# Point mutations in a nanobody designed against a PqqD family chaperone

The target is a PqqD family peptide modification chaperone from Lachnospiraceae.

Target sequence: MKKTEGYIVKRLEDEYLVLPTGKRTEEVNEVISLSETAGFIYLHAEEAENIDELAQIVGKEYGIDSSEVYEDVKSVVKTLQDKRILL

Starting nanobody, numbered sequentially along the chain: QVQLQESGGGLVQAGGSLRLSCAKSGRTSSVDAMGWFRQAPGKEREFVAAILFIGGKKNYADSVKGRFTILRDKGMNTAYLQMNSLEPEDTAVYYCAANSRASLDPDEFSFWGQGTQVTVSS

Computed backbone of the complex, before any changes:
């Protein structure tokens, strides 16, 4: 999966801040704060071709079978896509 | 800026049931866990229950195990507290809480709602 261009990510303790850069700043005037879990998914999204692969990555990180987190990961991905930071 | 809004509080007779809801708003923020705390008059606020949005793991205070159930929705914006077999001692203001740390530890909740009154009469 691909990240939208024109953003940088900064880790602040338990949060991830997604900040617009360059020309993106002309369209976006807000900072998006991601939780630990949403930030993890965002940072690892390009390592996966689909939700199944991303759920395997998440399941391994949290010690949970990928089938048990599939719908949860799908929901996070949809939220990131709705925020237009993930394609 | 996570904003939390409770609903579903009210008056109920002992032995009855209520369902509380907590809705998260705030377009630019996400949370990993939601939970409930309560505060009775003259007492300290106490933990009731919490749930993780990823995986659905739950934590309950001993005083409510078997009577209360915490649930989450697919959209990761709402948690529910189903309260059964209510007792007068459950009377309190119930506060929704959330965190962004993927934690069920009561000490790690940092976002708070305004509270909703639950009153259990005998």
């Amino acid at each position: 999966m691909k990240k939208t261009e024109g953003y940088i990510v900064k880790r602040l303790e338990d949060e991830y801040l997604v900040l617009p850069t360059g020309k993106r700043t002309e369209e976006v005037n807000e900072v998006i704060s991601l939780s630990e879990t949403a930030g993890f998914i965002y940072l690892h999204a390009e390592e996966a071709e689909n939700i199944d692969e991303l759920a395997q990555i998440v399941g391994k990180e949290y010690g949970i079978d990928s089938s048990e987190v599939y719908e949860d990961v799908k929901s996070v991905v949809k939220t990131l896509q709705d925020k237009r930071i993930l394609l | 800026q996570v904003q939390l809004q409770e609903s579903g509080g009210g008056l109920v007779q002992a032995g009855g049931s209520l369902r509380l809801s907590c809705a998260k708003s705030g377009r630019t923020s996400s949370v990993d866990a939601m939970g409930w705390f309560r505060q009775a008059p003259g007492k300290e606020r106490e933990f009731v229950a919490a749930i993780l949005f990823i995986g659905g793991k739950k934590n309950y205070a001993d005083s409510v195990k078997g009577r209360f159930t915490i649930l989450r929705d697919k959209g990761m914006n709402t948690a529910y507290l189903q309260m059964n077999s209510l007792e007068p001692e459950d009377t309190a203001v119930y506060y929704c809480a959330a965190n962004s740390r993927a934690s069920l530890d009561p000490d790690e909740f940092s976002f708070w709602g305004q509270g909703t009154q639950v009153t259990v009469s005998s």

Every structure and binding outcome described here is a computed prediction, not a measurement.

Step 1. G55N, in CDR2, comes out far behind the starting sequence in the prediction. The glycine backbone hydrogen-bonds to target D72, whereas asparagine loses that bond and rests against target I64. A backbone bond between binder S30 and target S33 also disappears, suggesting that the disturbance reaches CDR1. The starting design remains the parent sequence.

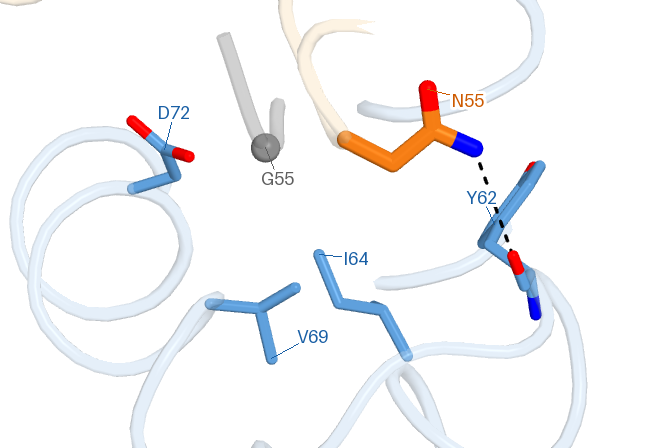
G55N with target Y62, I64, V69 and D72; the old residue is gray, the new one orange and the target's residues blue. Dashes in these pictures mark polar contacts in a single prediction; the text follows the consensus of the predictions, so the two can differ.

Step 2. D32N, in CDR1, is predicted to diminish binding sharply. The aspartate hydrogen-bonds to target S35 and T37 and to the backbone of E36 and T37, at the start of a helix, where exposed NH groups generally favor a negative charge. The neutral amide yields no reliable binding pose, and D32 stays.

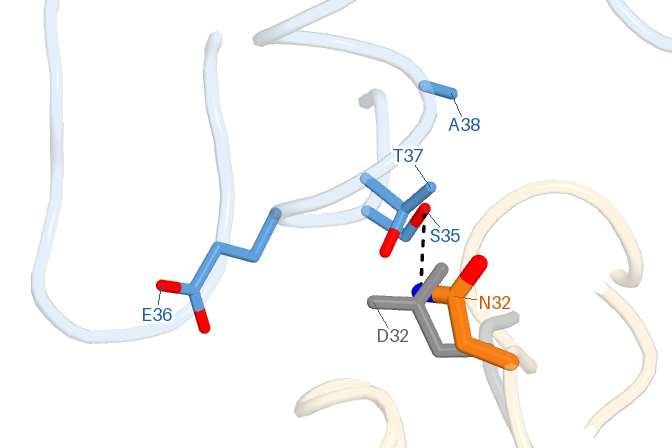
D32N beside target S35, E36, T37 and A38.

Step 3. With D32T, predicted affinity again decreases steeply, and the nanobody cannot be placed with confidence. Threonine is uncharged and branches close to the backbone, so it probably cannot reproduce the aspartate's bonds to target S35, E36 and T37. The mutation is dropped.

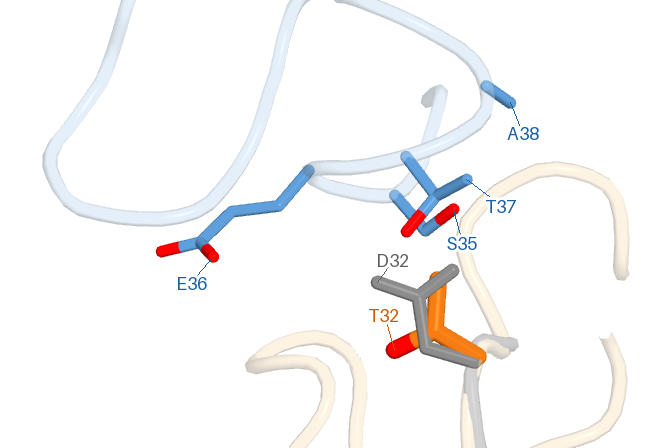
D32T laid onto the parent's pose, with target S35, E36, T37 and A38.

Step 4. R101V, in CDR3, falls far behind in the prediction. The arginine lies against target D14 and forms a salt bridge with it, which a short, nonpolar valine cannot do. Losing that pairing is a plausible cause, although the variant's pose is too uncertain to interpret. R101 is retained.

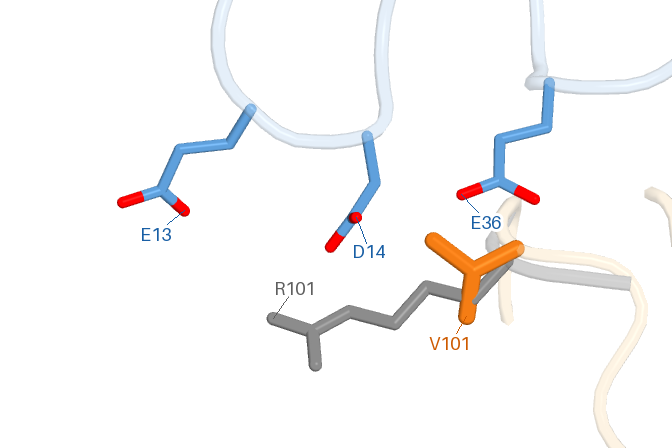
R101V overlaid on the parent's pose, near target E13, D14 and E36.

Step 5. G55Y leaves predicted affinity about level. Tyrosine gives up the backbone bond to target D72 but covers the hydrophobic target residues Y62, I64 and V69, while CDR1 rearranges its hydrogen bonds. Gains and losses appear to cancel, and the parent sequence stands.

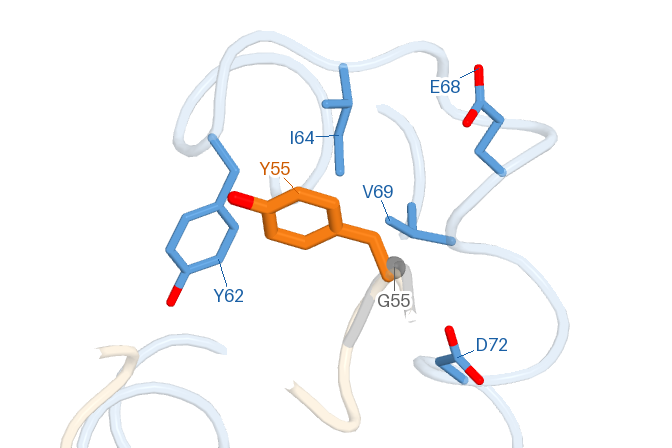
G55Y with target Y62, I64, E68, V69 and D72.

Step 6. R27Y, in CDR1, makes little difference to predicted binding and is not adopted. The arginine's salt bridge to target E30 and backbone bond to target K83 give way to tyrosine packing against K83. Binder S30 also loses a bond to target S35. The salt bridge therefore seems replaceable.

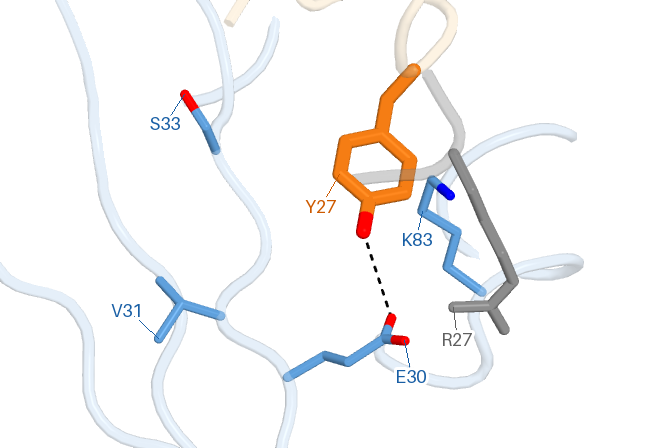
R27Y among target E30, V31, S33 and K83.

Step 7. S29L, in CDR1, is predicted to boost binding. Serine only grazes target S33 and K83, whereas leucine settles among target L34, A38, V76, T79 and L80, and its backbone hydrogen-bonds to S35. Filling this largely hydrophobic pocket likely outweighs the contacts that binder R27 and T28 give up. S29L enters the parent sequence.

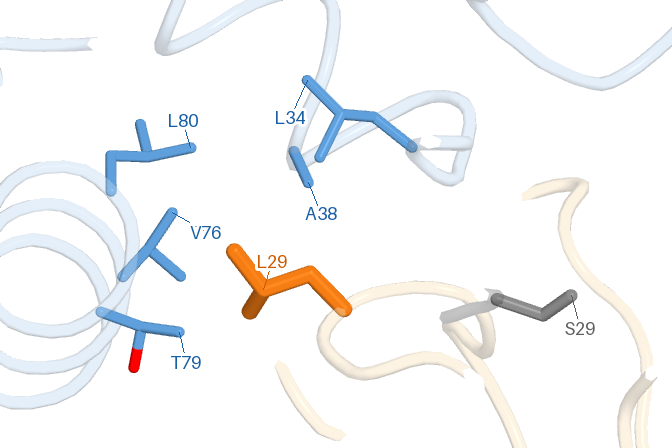
S29L, with the earlier binder laid onto the new pose, amid target L34, A38, V76, T79 and L80.

Step 8. Predicted affinity decreases with L29R. Arginine leaves the leucine's pocket to form salt bridges with target D14 and E15 and lie along S33 and L34. These charge pairs apparently do not repay the loss of nonpolar burial, so L29 is kept.

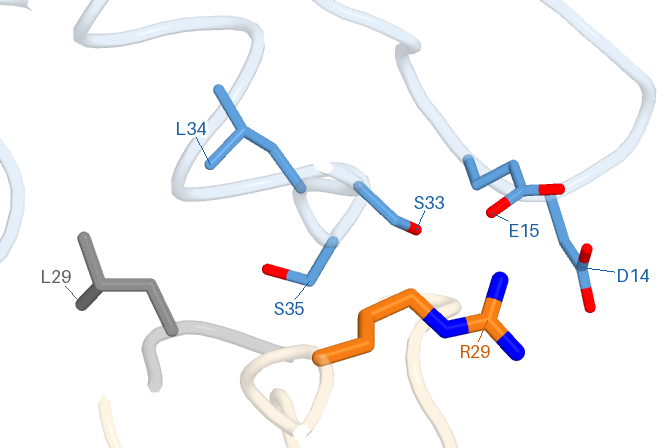
L29R, with the earlier binder laid onto the new pose, near target D14, E15, S33, L34 and S35.

Step 9. S30T, in CDR1, comes out ahead in the prediction and is carried forward. In the parent, serine makes only marginal contact with target S33 and S35. Threonine, with its extra methyl group, sits against S33 on the target strand, and binder T28 gains a hydrogen bond to target K83. Either contact may contribute.

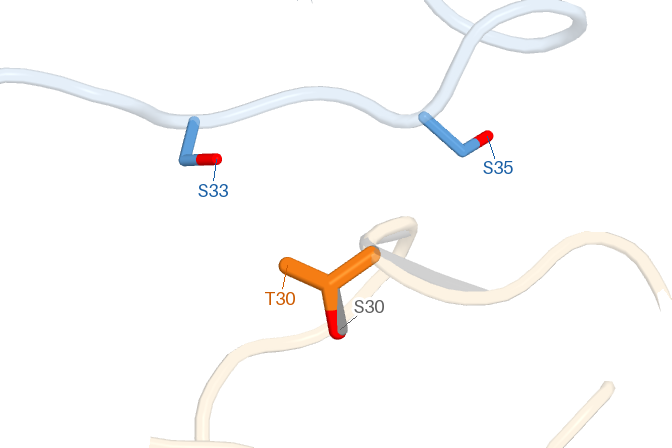
S30T next to target S33 and S35.

Step 10. D32E is predicted to diminish binding greatly. Glutamate keeps the charge and the hydrogen bonds to target S35, E36 and T37, but binder T28 loses target K83 and binder L29 loses target V76. The longer side chain may push CDR1 out of position, a cost that new contacts from binder F53 do not seem to offset. D32 remains.

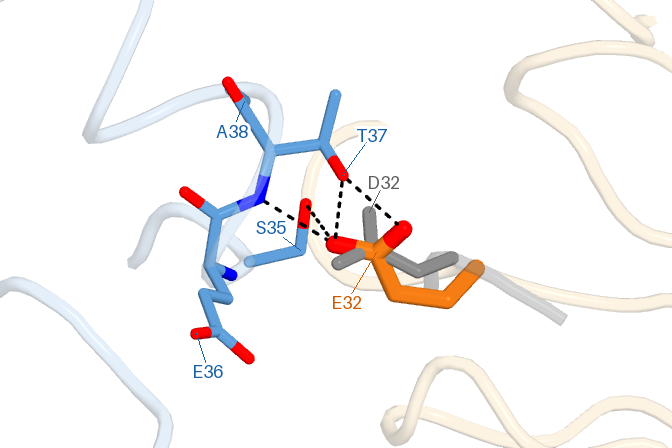
D32E with target S35, E36, T37 and A38.

Step 11. S100R, in CDR3, finishes roughly even with the parent sequence in the prediction and is set aside. Arginine preserves the backbone bond to target E36, adding a salt bridge to E15 and a hydrogen bond to S33. However, binder T30 loses its contact with target S33 and binder L29 loses a bond to target S35, which may cancel the gain.

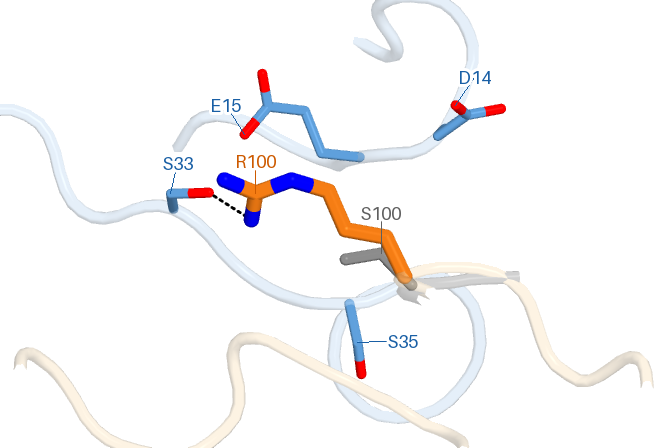
S100R near target D14, E15, S33 and S35.

Step 12. With A102Y, in CDR3, predicted affinity increases. Alanine touches only target Y62. Tyrosine keeps that contact, extends over target E36 and T37, and makes a backbone hydrogen bond to E36. The ring probably helps by covering helical surface beyond the reach of a methyl group, and A102Y joins the parent sequence.

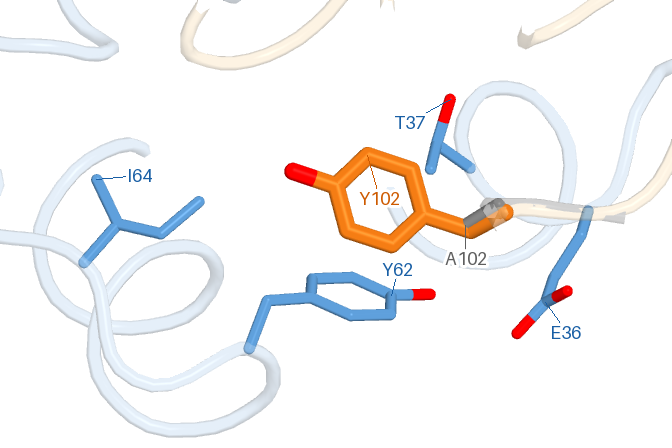
A102Y with target E36, T37, Y62 and I64.

Step 13. Y102W has no clear effect on predicted binding. Tryptophan retains the backbone bond to target E36 and the contacts with T37 and Y62, while trading packing against E36 for I64. The site appears to accept either aromatic residue, and tyrosine stays.

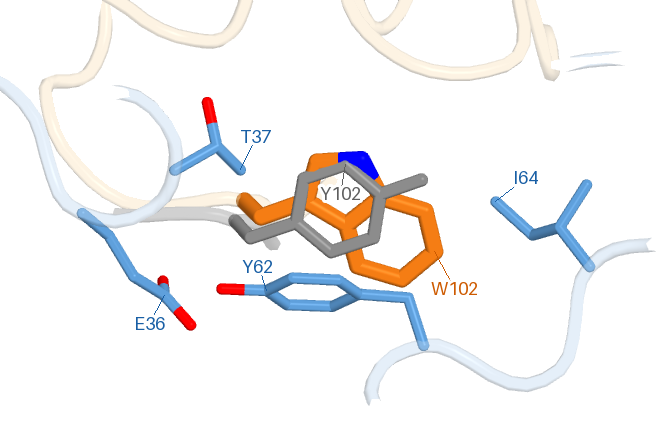
Y102W beside target E36, T37, Y62 and I64.

Step 14. I54F, in CDR2, comes out behind in the prediction and is discarded. Isoleucine rests on target T37, V69 and D72, and phenylalanine additionally reaches I41, V58, V73 and V76. Yet binder G55 loses its backbone bond to target D72, so the bulkier ring may win its wider contact by displacing the loop.

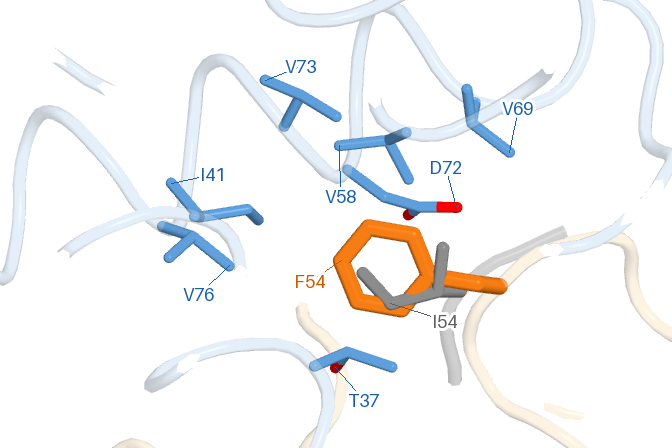
I54F among target T37, I41, V58, V69, D72, V73 and V76.

Step 15. Predicted affinity is essentially unchanged by S100K. Lysine replaces the serine's bond to the backbone of target D14 with a salt bridge to E15 and a hydrogen bond to S33. As with arginine, CDR1 seems to pay for this: binder L29 shifts toward target I32 and S33 and away from A38. S100 is kept.

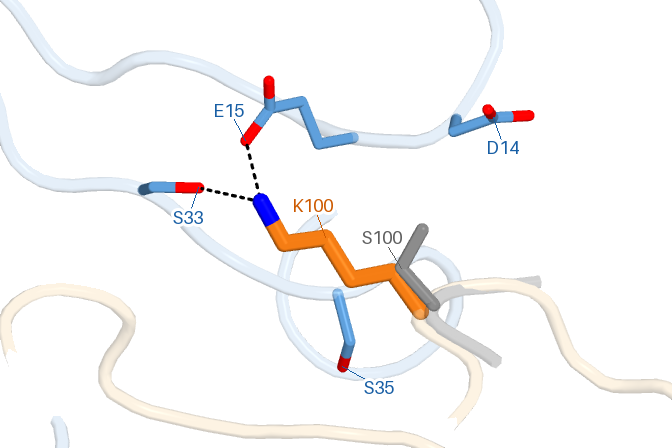
S100K with target D14, E15, S33 and S35.

Step 16. I54R is predicted to diminish binding. Arginine touches and hydrogen-bonds to target T37 but abandons the isoleucine's contacts with V69 and D72, and binder L29 again slips from target A38. Taken with I54F, this suggests that the site prefers a nonpolar side chain of moderate size. I54 stays.

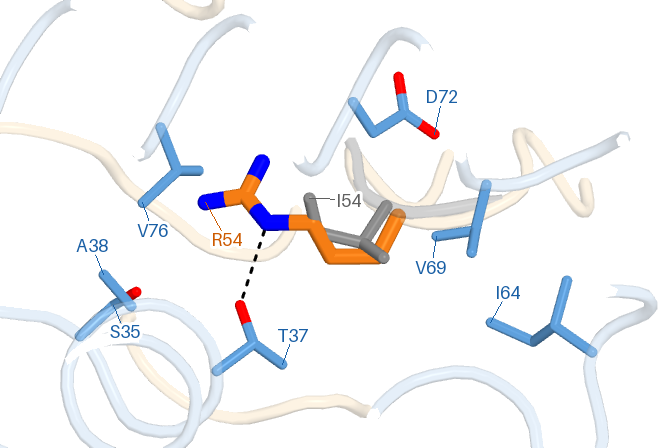
I54R near target T37, I64, V69, D72 and V76.

Step 17. D32N, now made in the parent sequence carrying L29, T30 and Y102, again lands far behind in the prediction and is dropped. This time asparagine is modelled with the same hydrogen-bond partners as aspartate, though binder L29 loses target A38 and V76. Neutral bonds at the helix start are probably weaker than charged ones, even with the acidic target E36 nearby.

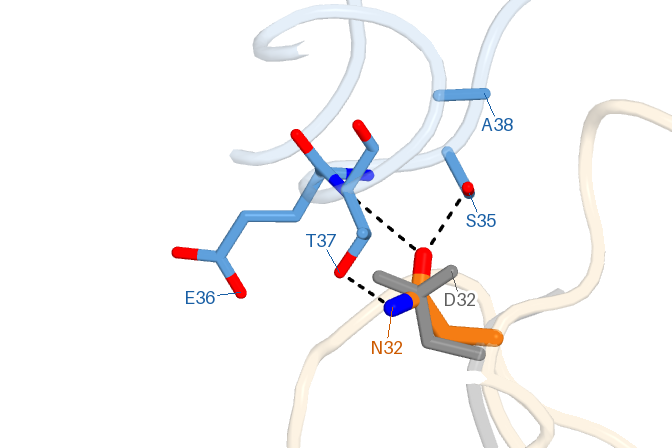
D32N in the later parent, with target S35, E36, T37 and A38.

Step 18. G55L brings a large decrease in predicted affinity and is rejected. Leucine keeps the backbone bond to target D72 and adds packing against Y62, I64 and V69, while binder S100 loses its bond to target D14. The contacts do not explain so large a drop, since tyrosine covers the same patch without penalty in the starting design.

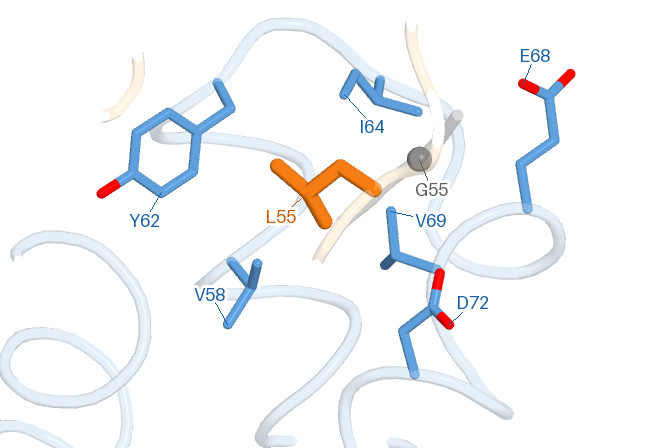
G55L among target V58, Y62, I64, E68, V69 and D72.

Step 19. G55R also comes out far behind in the prediction. Arginine maintains the backbone bond to target D72, touches I64 and forms a salt bridge with E68, so the contacts again offer no explanation. The loop may favor glycine's flexibility, but tyrosine would then have to compensate in some way. G55 is retained.

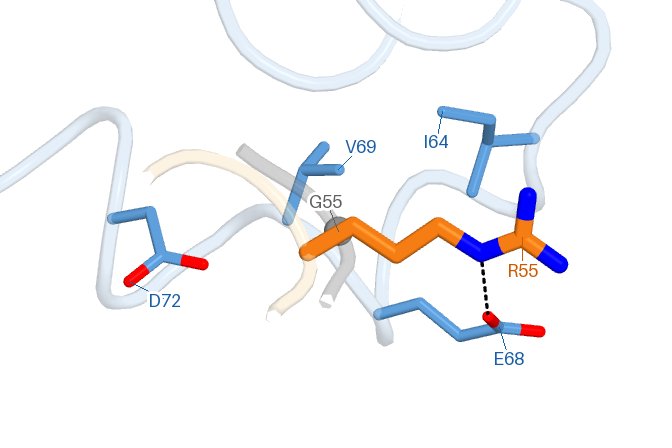
G55R with target I64, E68, V69 and D72.

The best design combines S29L, S30T and A102Y. It comes out far ahead of the starting sequence in the prediction, and its interface is modelled with confidence.

Final sequence: QVQLQESGGGLVQAGGSLRLSCAKSGRTLTVDAMGWFRQAPGKEREFVAAILFIGGKKNYADSVKGRFTILRDKGMNTAYLQMNSLEPEDTAVYYCAANSRYSLDPDEFSFWGQGTQVTVSS

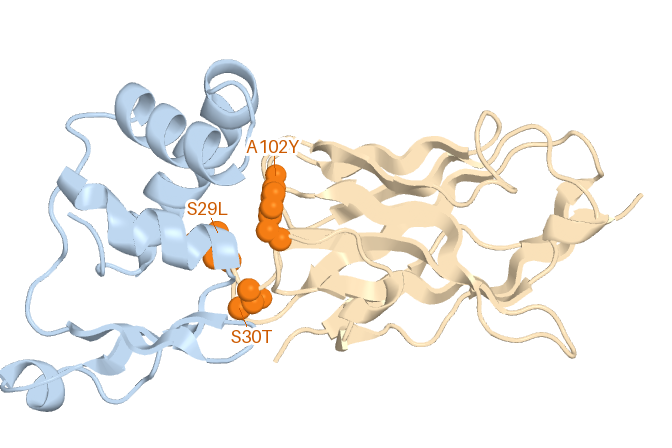
The final complex, with the target pale blue, the binder pale orange and the side chains from S29L, S30T and A102Y as orange spheres.

The predictions favor a binder that pairs a precise polar anchor with well-fitted hydrophobic packing. In CDR1, that means aspartate at position 32 for the helix start at target S35 to T37, leucine at 29 for the pocket lined by target L34, A38, V76, T79 and L80, and threonine at 30 against target S33. In CDR2, they favor isoleucine at 54 and glycine at 55, beside target V69 and D72. In CDR3, they favor arginine at 101 opposite target D14, and tyrosine or tryptophan at 102 over target T37 and Y62. Binder framework residues R72 and M76 also contact target D72, but their contribution is untested.

The changes to avoid, by these predictions, are neutralizing or lengthening binder D32, replacing R101 with valine, putting arginine at 29 or 54, enlarging 54 to phenylalanine, and placing asparagine, leucine or arginine at 55. Tyrosine at 27 or 55 and a basic residue at 100 are tolerated without benefit. None of the added salt bridges to target D14, E15 or E68 raises predicted affinity; the gains come instead from enlarging small residues at 29, 30 and 102 to meet the neighboring target surface.